The starting design is a nanobody that sits across the active-site motif of a thioredoxin domain from Aspergillus oryzae protein disulfide-isomerase.

Target sequence: VLDDKVEPSIKSEAIPETQEGPVTVVVAHSYKDLVLDNEKDVLLEFYAPWCGHCKALAPKYEELASLYKDIPEVTIAKIDATANDVPDSITGFPTIKLFAAGAKDSPVEYEGSRTVEDLANFVKENGK

Starting design: QVQLVETGGGLVQPGGSLRLSCTASGFTYDIDDSNWVRQAPGKGLEWLSGIFSYPPTIYYADSVKGRFTISRDNAKNTLYLQMNSLQPDDTAVYFCARAEYNYGGKYRYYWGQGTQVTVSS

Co-folded model of the target and the binder:
């Protein structure tokens, strides 16, 4: 039993044994470690498997993540918000938020064009 | 009020075919993203196919490629799923999930009540 908090049972996919691609896969059980409890800028896409625009974004998001593969201070990540309980209020898909180092409680939502260049600029301008 | 109504489910023998329909009403803006999703007994949701307008694109899950065909009739606000070569594993409740065009690029999906498909001898 946790000290002052009883955590409810949460919906989560299994934590991947390996990360196969440049985009880090987050699940509910790994959300705290991979998104919140670290000193990295984390760009997190909340997606749904039935979201066609999420599917159209996917190759661009992979390209973006490849640009950051040798920059350990930045993580480009995704989570299936339909298969994983998340603490965030998600009203539509895709939703893209930057959890900047030192500012995890105030993530910044991306509202721009879904191009690699614009996403990369957003990370540069709003990250630490 | 936004409504999505699925029809066309039923009992069919293995190898058979069904055509599902999903008729939309009450949307304020053009429907952009339309999808078929199913839930087998005791299982989670499985996305099957989607079609969206900007850019015009059709996607299929590997499990149904070659057997299922998605289409739509925009004048009737109706989405279709032609299902061929049905097998017992296709037994499920079939839902449509559809979203309006949104300049902000975040899509809210509305769901129908579902239509039962049962594939059994």
């Amino acid at each position: 039993v946790l000290d002052d908090k009883v955590e409810p049972s949460i919906k989560s996919e299994a934590i991947p044994e390996t990360q196969e691609g440049p985009v880090t896969v987050v699940v509910a059980h790994s959300y705290k470690d991979l998104v919140l409890d670290n000193e990295k800028d984390v760009l997190l896409e909340f997606y749904a498997p039935w979201c066609g625009h999420c599917k159209a974004l996917a190759p661009k998001y992979e390209e973006l993540a490849s640009l950051y593969k040798d920059i350990p201070e930045v993580t480009i990540a995704k989570i299936d918000a339909t298969a994983n309980d998340v603490p965030d209020s998600i009203t539509g898909f895709p939703t893209i938020k930057l959890f900047a180092a030192g500012a995890k409680d105030s993530p910044v939502e991306y509202e721009g064009s879904r191009t690699v260049e614009d996403l990369a600029n957003f990370v540069k301008e709003n990250g630490k | 009020q936004v409504q999505l109504v699925e029809t066309g489910g039923g009992l069919v023998q293995p190898g058979g075919s069904l055509r599902l329909s999903c008729t939309a009403s009450g949307f304020t803006y053009d429907i952009d993203d339309s999808n078929w999703v199913r839930q087998a007994p005791g299982k989670g949701l499985e996305w099957l196919s989607g079609i969206f307008s900007y850019p015009p694109t059709i996607y299929y899950a590997d499990s149904v490629k070659g057997r299922f065909t998605i289409s739509r009739d925009n004048a009737k606000n109706t989405l279709y799923l032609q299902m061929n070569s049905l097998q017992p594993d296709d037994t499920a409740v079939y839902f449509c999930a559809r979203a309006e065009y949104n300049y902000g690029g975040k899509y809210r999906y509305y769901w129908g009540q579902g239509t039962q498909v049962t594939v059994s001898s």

All interfaces here are modelled, and all effects on binding are predicted from them rather than measured. Numbering runs sequentially along each chain, not by an antibody scheme, and residues are the binder's unless assigned to the target.

Asn35, Leu45, Trp47, Tyr109 and Trp111 gather around the target's Trp50. In CDR3, Tyr107 pairs backbone to backbone with target Phe93, and Lys106 forms a salt bridge with target Glu109.

## Positions 31, 54 and 108

The first mutant changes isoleucine 31 to aspartate, tyrosine 54 to valine and arginine 108 to lysine. Ile31 has no steady contact, Tyr54 grazes target His53, and Arg108 grazes target Thr91 and Gly92. This form is predicted to perform better than the starting design and becomes the running best. The new side chains add no contacts, but Asn102 gains a hydrogen bond to the backbone of target Thr91. The benefit may be indirect, and no single replacement can be credited.

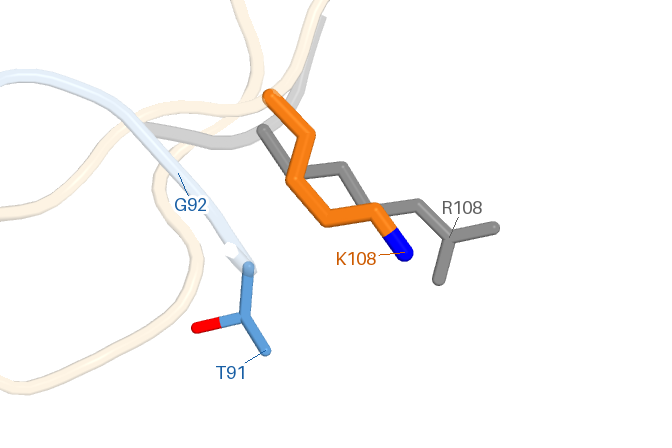
Arginine 108 to lysine, with the old side chain gray, the new one orange, and target Thr91 and Gly92 blue. The close-ups each come from a single predicted structure, whose polar contacts are dashed; only those that persist from model to model count as bonds in the text.

## Positions 35 and 54

Asparagine 35 to glycine is paired with valine 54 to asparagine. Asn35 rests against target Trp50 and hydrogen-bonds to its backbone, while Val54 has no steady partner. The modelled complex is likely looser than with the running best. Neither new residue engages the target, and Val37 loses contact with target Trp50, suggesting a less complete pocket around that ring.

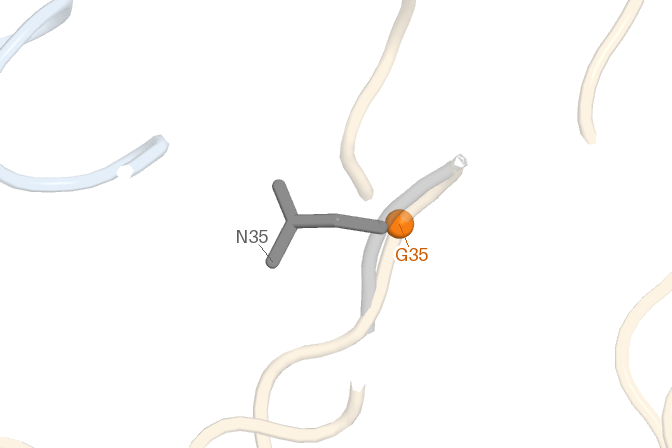
Asparagine 35 to glycine, with the old binder laid onto the new pose and no target residue near enough to draw.

## Positions 59, 103 and 105

The replacements are tyrosine 59 to phenylalanine, tyrosine 103 to phenylalanine and glycine 105 to proline. Tyr59 lies against target Lys55, Tyr103 hydrogen-bonds to target Thr91, and the Gly105 backbone bonds to target Arg114. The mutant is predicted to be a far worse binder than the running best. Phe59 and Pro105 keep the old contacts, and Pro105 also meets target Glu111, but positions 102 and 103 lose their bonds to target Thr91. The missing hydroxyl at 103 or proline's constraint on the loop may be responsible.

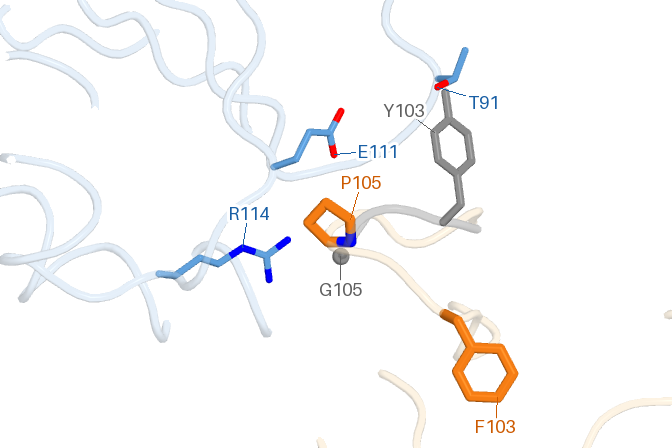
Glycine 105 to proline and tyrosine 103 to phenylalanine, with target Thr91, Glu111 and Arg114.

## Position 56

Proline 56 to aspartate alters a CDR2 residue with no steady target contact. The predicted affinity exceeds that of the running best, and the replacement is carried forward. Asp56 makes no contact either, but Val54 now meets target His53 and Pro55 meets target Ala56. Removing one of two consecutive prolines may let the loop settle against the target's helix.

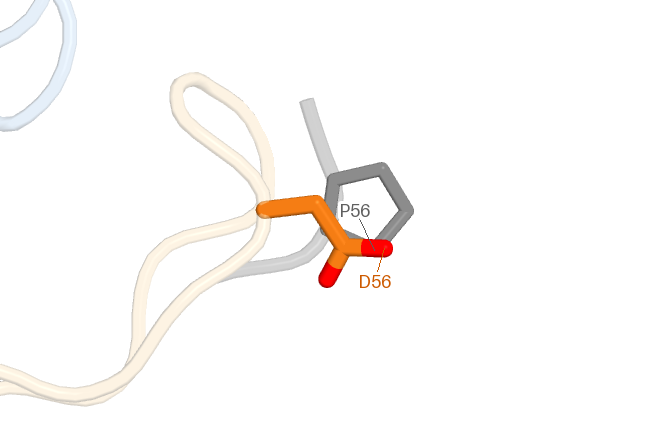
Proline 56 to aspartate, with no target residue near enough to draw.

## Positions 56 and 102

This mutant returns aspartate 56 to proline and changes asparagine 102 to aspartate. Of the two old residues, only Asn102 engages the target, at the backbone of its Thr91. Once both are replaced, the predicted interaction weakens greatly. That hydrogen bond disappears, along with the recent CDR2 packing and the bond from Gly105 to target Arg114. The reversion probably undoes the earlier gain, and aspartate lacks asparagine's side-chain hydrogen-bond donor.

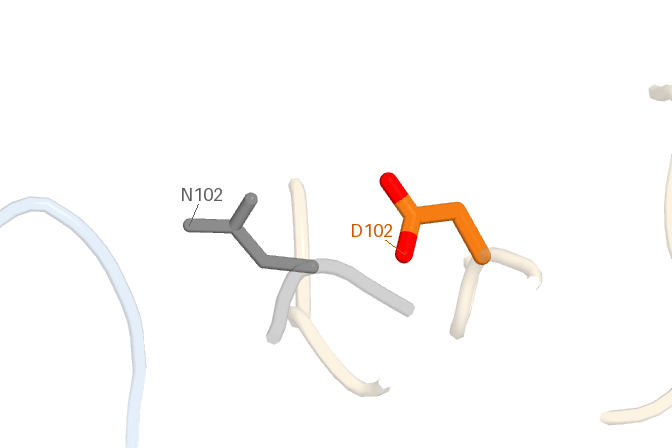
Asparagine 102 to aspartate, with the old binder laid onto the new pose and no target residue near enough to draw.

## Positions 33, 55 and 109

Aspartate 33 to threonine accompanies proline 55 to threonine and tyrosine 109 to tryptophan. Asp33 bonds to the backbone of target Gly52, Pro55 touches target Gly52 and Ala56, and Tyr109 covers target Trp50, Cys51 and Phe93. The mutant is expected to bind far less strongly than the running best. No reliable pose emerges, so crowding by the larger ring at 109 is only a conjecture.

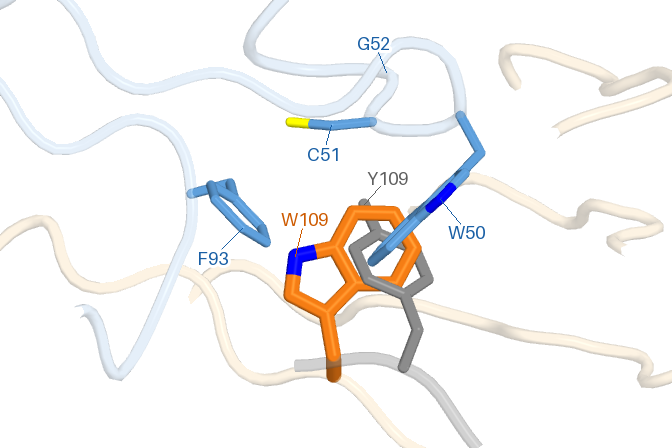
Tyrosine 109 to tryptophan, with target Trp50, Cys51, Gly52 and Phe93.

## Position 101

Tyrosine 101 to glutamate places a charge at a CDR3 position without steady target contact. This form is predicted to perform worse than the running best. Glu101 also finds no partner, while Asn102 loses its bond to target Thr91. The tyrosine may help shape the loop.

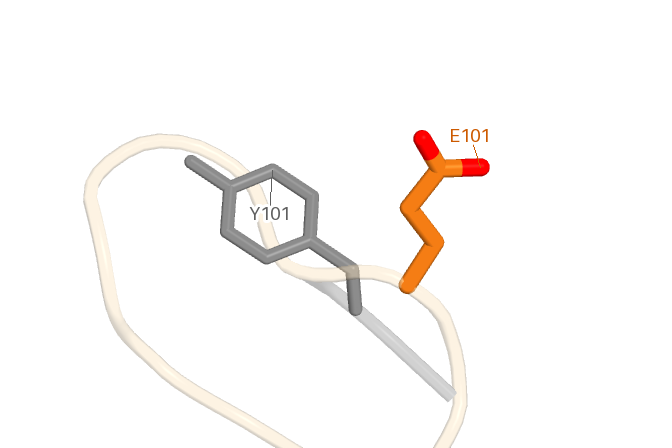
Tyrosine 101 to glutamate, with no target residue near enough to draw.

## Positions 54, 56 and 108

Here valine 54 changes to isoleucine, aspartate 56 to glycine and lysine 108 to arginine. Val54 touches target His53 and shares a backbone hydrogen bond with it, Asp56 has no steady contact, and Lys108 brushes target Thr91. The computed complex is likely far looser than with the running best. Its geometry is uncertain, so contacts cannot explain the loss.

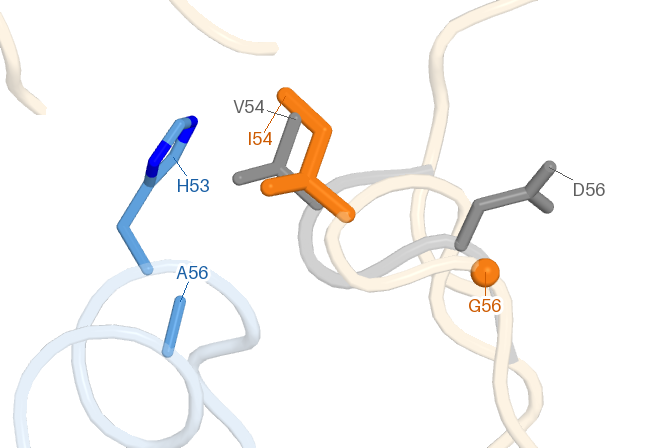
Valine 54 to isoleucine and aspartate 56 to glycine, with target His53 and Ala56.

## Positions 59 and 105

Tyrosine 59 to glycine and glycine 105 to alanine alter residues that contact target Lys55 and Arg114, respectively. The mutant is a far worse predicted binder than the running best. Ala105 keeps the backbone bond, but Gly59 loses the contact, Tyr109 leaves target Phe93, and Asn102 releases target Thr91. Removing the ring beside the lysine plausibly contributes, although the alanine may also disturb CDR3.

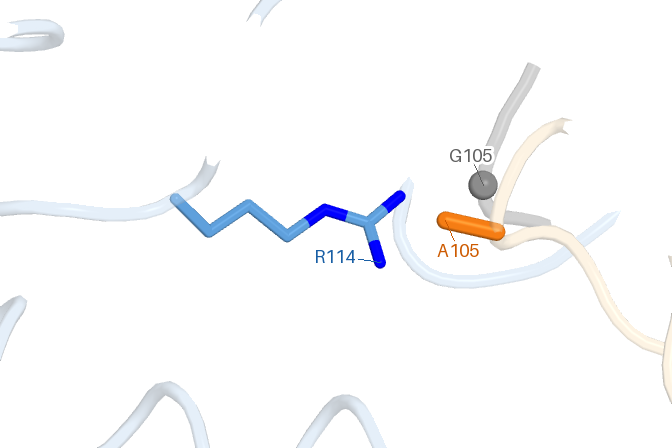
Glycine 105 to alanine, with target Arg114.

## Positions 35, 105 and 106

The replacements are asparagine 35 to valine, glycine 105 to glutamine and lysine 106 to tyrosine. Asn35 bonds to target Trp50 and Gly105 to target Arg114, while Lys106 lies along target Gly92 and Thr95 and pairs with target Glu109. With these introduced, the modelled interaction weakens sharply, and the binder cannot be placed with confidence. Valine cannot supply a side-chain hydrogen bond, nor tyrosine a salt bridge, and either loss could matter.

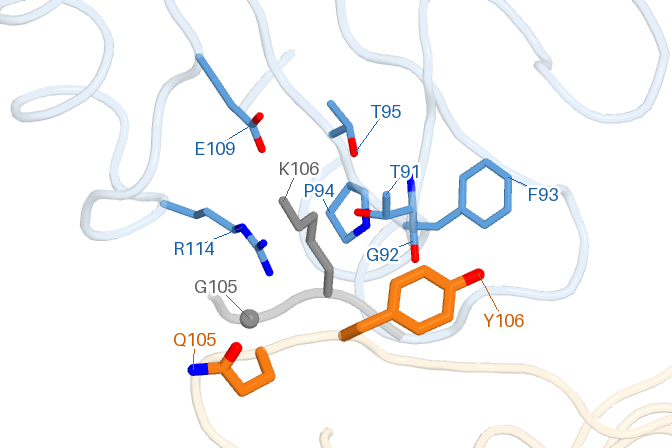
Lysine 106 to tyrosine and glycine 105 to glutamine, laid onto the earlier pose, with target residues including Gly92, Thr95, Glu109 and Arg114.

## Positions 104 and 107

Glycine 104 to glutamate comes with tyrosine 107 to aspartate. Gly104 skims target Arg114, whereas Tyr107 rests on and hydrogen-bonds to target His53, besides pairing with the backbone of target Phe93. The mutant is predicted to bind much less strongly than the running best. Asp107 keeps the hydrogen bonds but loses the packing, and Glu104 has no steady contact. This suggests that polar bonds cannot substitute for the ring, though the glutamate may share the cost.

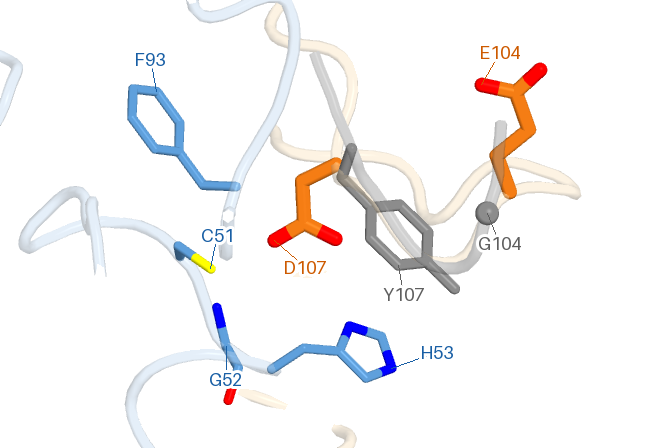
Tyrosine 107 to aspartate and glycine 104 to glutamate, with target Cys51, Gly52, His53 and Phe93.

## Position 106

Lysine 106 to serine shortens the side chain that runs along target Gly92 and Thr95 to target Glu109. In the prediction, this form performs far worse than the running best. No dependable pose is found, but the loss belongs to this replacement alone. Lysine's reach, its charge or both probably anchor CDR3.

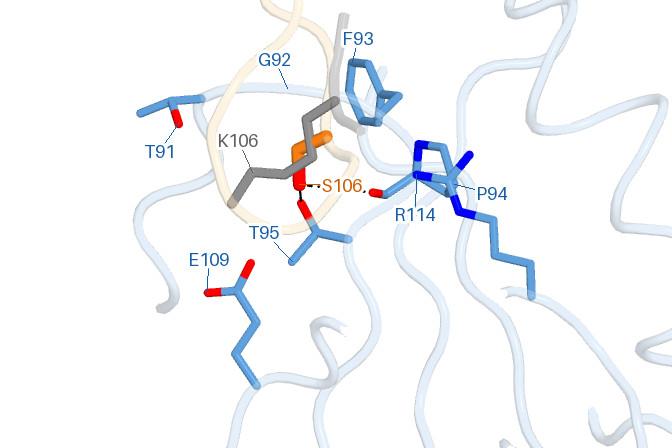
Lysine 106 to serine, with target residues including Gly92, Thr95 and Glu109.

## Position 102

Asparagine 102 to leucine exchanges the amide bonded to the backbone of target Thr91 for a nonpolar group. The modelled complex is likely looser than with the running best. Leu102 only grazes target Thr91 and Gly92, and in CDR2, Val54 leaves target His53 and Pro55 leaves target Ala56. The cost may lie in this wider rearrangement as much as in the missing bond.

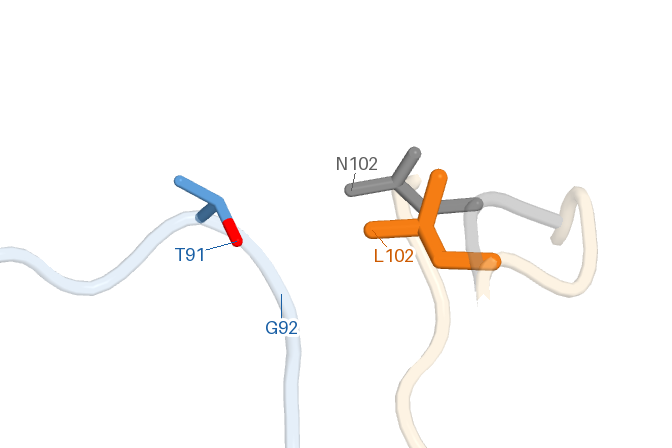
Asparagine 102 to leucine, with target Thr91 and Gly92.

## Positions 52 and 55

Phenylalanine 52 to tryptophan and proline 55 to phenylalanine enlarge two CDR2 residues. Phe52 touches target Trp50, Gly52 and Lys55, and Pro55 touches target Gly52 and Ala56. The mutant is expected to be a far worse binder than the running best. Its placement is unresolved, but the larger rings may not fit so close to the target's helix.

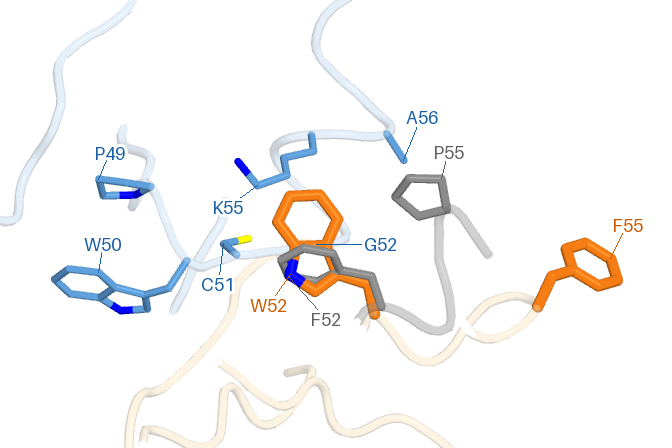
Phenylalanine 52 to tryptophan and proline 55 to phenylalanine, laid onto the earlier pose, with target residues including Trp50, Gly52, Lys55 and Ala56.

## Positions 59 and 107

Tyrosine 59 to isoleucine and tyrosine 107 to methionine replace the rings lying against target Lys55 and His53, respectively. The computed affinity trails that of the running best. Ile59 scarcely reaches the lysine, and Met107 keeps the packing and backbone pairing but loses the hydrogen bond to target His53. Tyrosine may suit 107 because it both packs and bonds, although the two replacements are not separated.

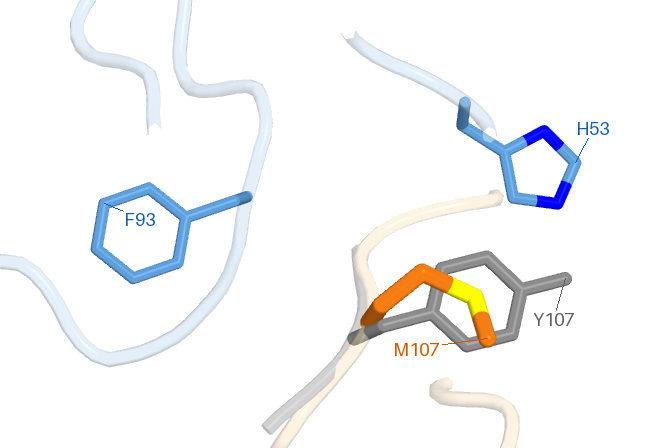
Tyrosine 107 to methionine, with target His53 and Phe93.

## Positions 57 and 102

Threonine 57 to glycine is combined with asparagine 102 to isoleucine. Thr57 has no steady contact, and Asn102 bonds to the backbone of target Thr91. Once these are introduced, the predicted interaction strengthens, and the mutant becomes the running best. Ile102 only brushes target Thr91 and Gly92, as leucine does, while Lys106 gains contact with target Pro94. The bond at 102 thus appears dispensable here. Isoleucine's branching or glycine's freedom may improve loop shape, but the contacts do not say which.

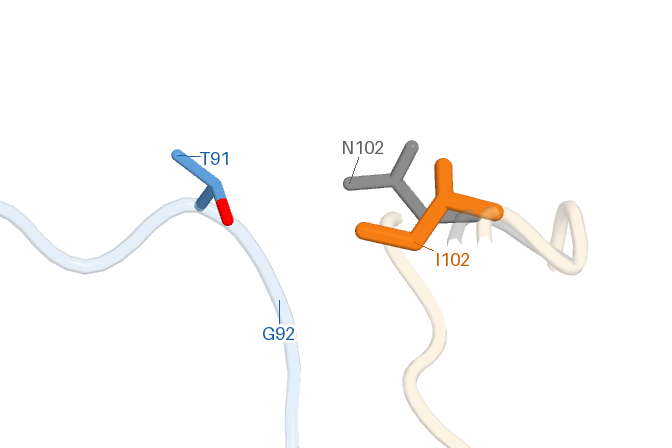
Asparagine 102 to isoleucine, with target Thr91 and Gly92.

## Positions 103 and 105

This mutant changes tyrosine 103 to tryptophan and glycine 105 to tyrosine. Tyr103 now only grazes target Thr91, and the Gly105 backbone bonds to target Arg114. The mutant is predicted to bind less strongly than the running best. Tyr105 spreads over target Gly112, Ser113 and Arg114 without that bond, Trp103 has no steady partner, and Lys106 leaves target Phe93. The added surface seemingly fails to repay the disturbance to the loop.

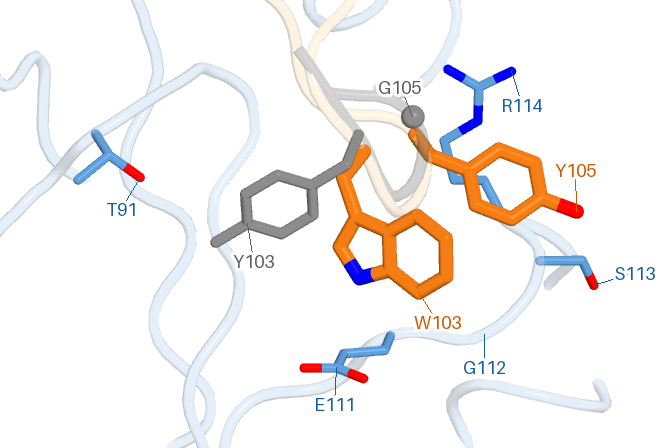
Glycine 105 to tyrosine and tyrosine 103 to tryptophan, with target residues including Thr91, Gly112, Ser113 and Arg114.

## The resulting design and the target's preferences

The best design overall carries isoleucine 31 to aspartate, tyrosine 54 to valine, proline 56 to aspartate, threonine 57 to glycine, asparagine 102 to isoleucine and arginine 108 to lysine. It is predicted to bind far better than the start, with a confidently modelled interface.

Final design: QVQLVETGGGLVQPGGSLRLSCTASGFTYDDDDSNWVRQAPGKGLEWLSGIFSVPDGIYYADSVKGRFTISRDNAKNTLYLQMNSLQPDDTAVYFCARAEYIYGGKYKYYWGQGTQVTVSS

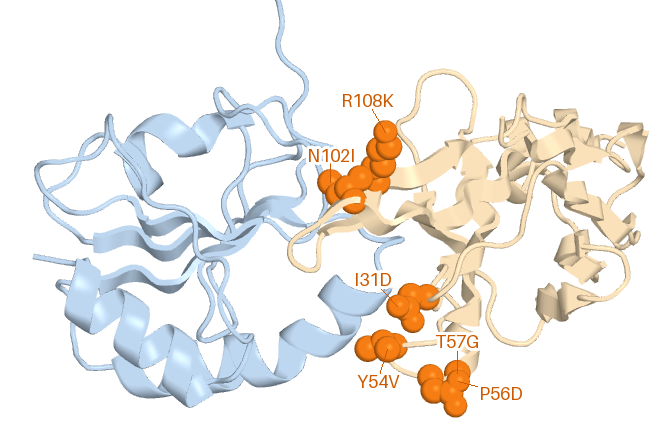
The final complex, with the target pale blue, the binder pale orange and side chains that differ from the start as orange spheres.

The predictions favor enclosing target Trp50 with nonpolar and aromatic side chains (Val37, Leu45, Trp47, Phe52, Tyr109 and Trp111), while polar Asn35 and Asp33 bond to the nearby target backbone. In CDR3 they favor a long, positive residue at 106 facing target Glu109, a tyrosine at 107 against target His53, and glycine at 105. Along the target's helix, they favor compact Val54 and Pro55, with Tyr59 beside target Lys55.

Predicted gains come from loop positions with little direct contact, most clearly aspartate in place of proline at 56. Single replacements argue against serine at 106, glutamate at 101 and leucine at 102. Combined replacements argue, less decisively, against enlarging 52, 55, 105 or 109, removing the amide at 35, or giving up the rings at 59 and 107.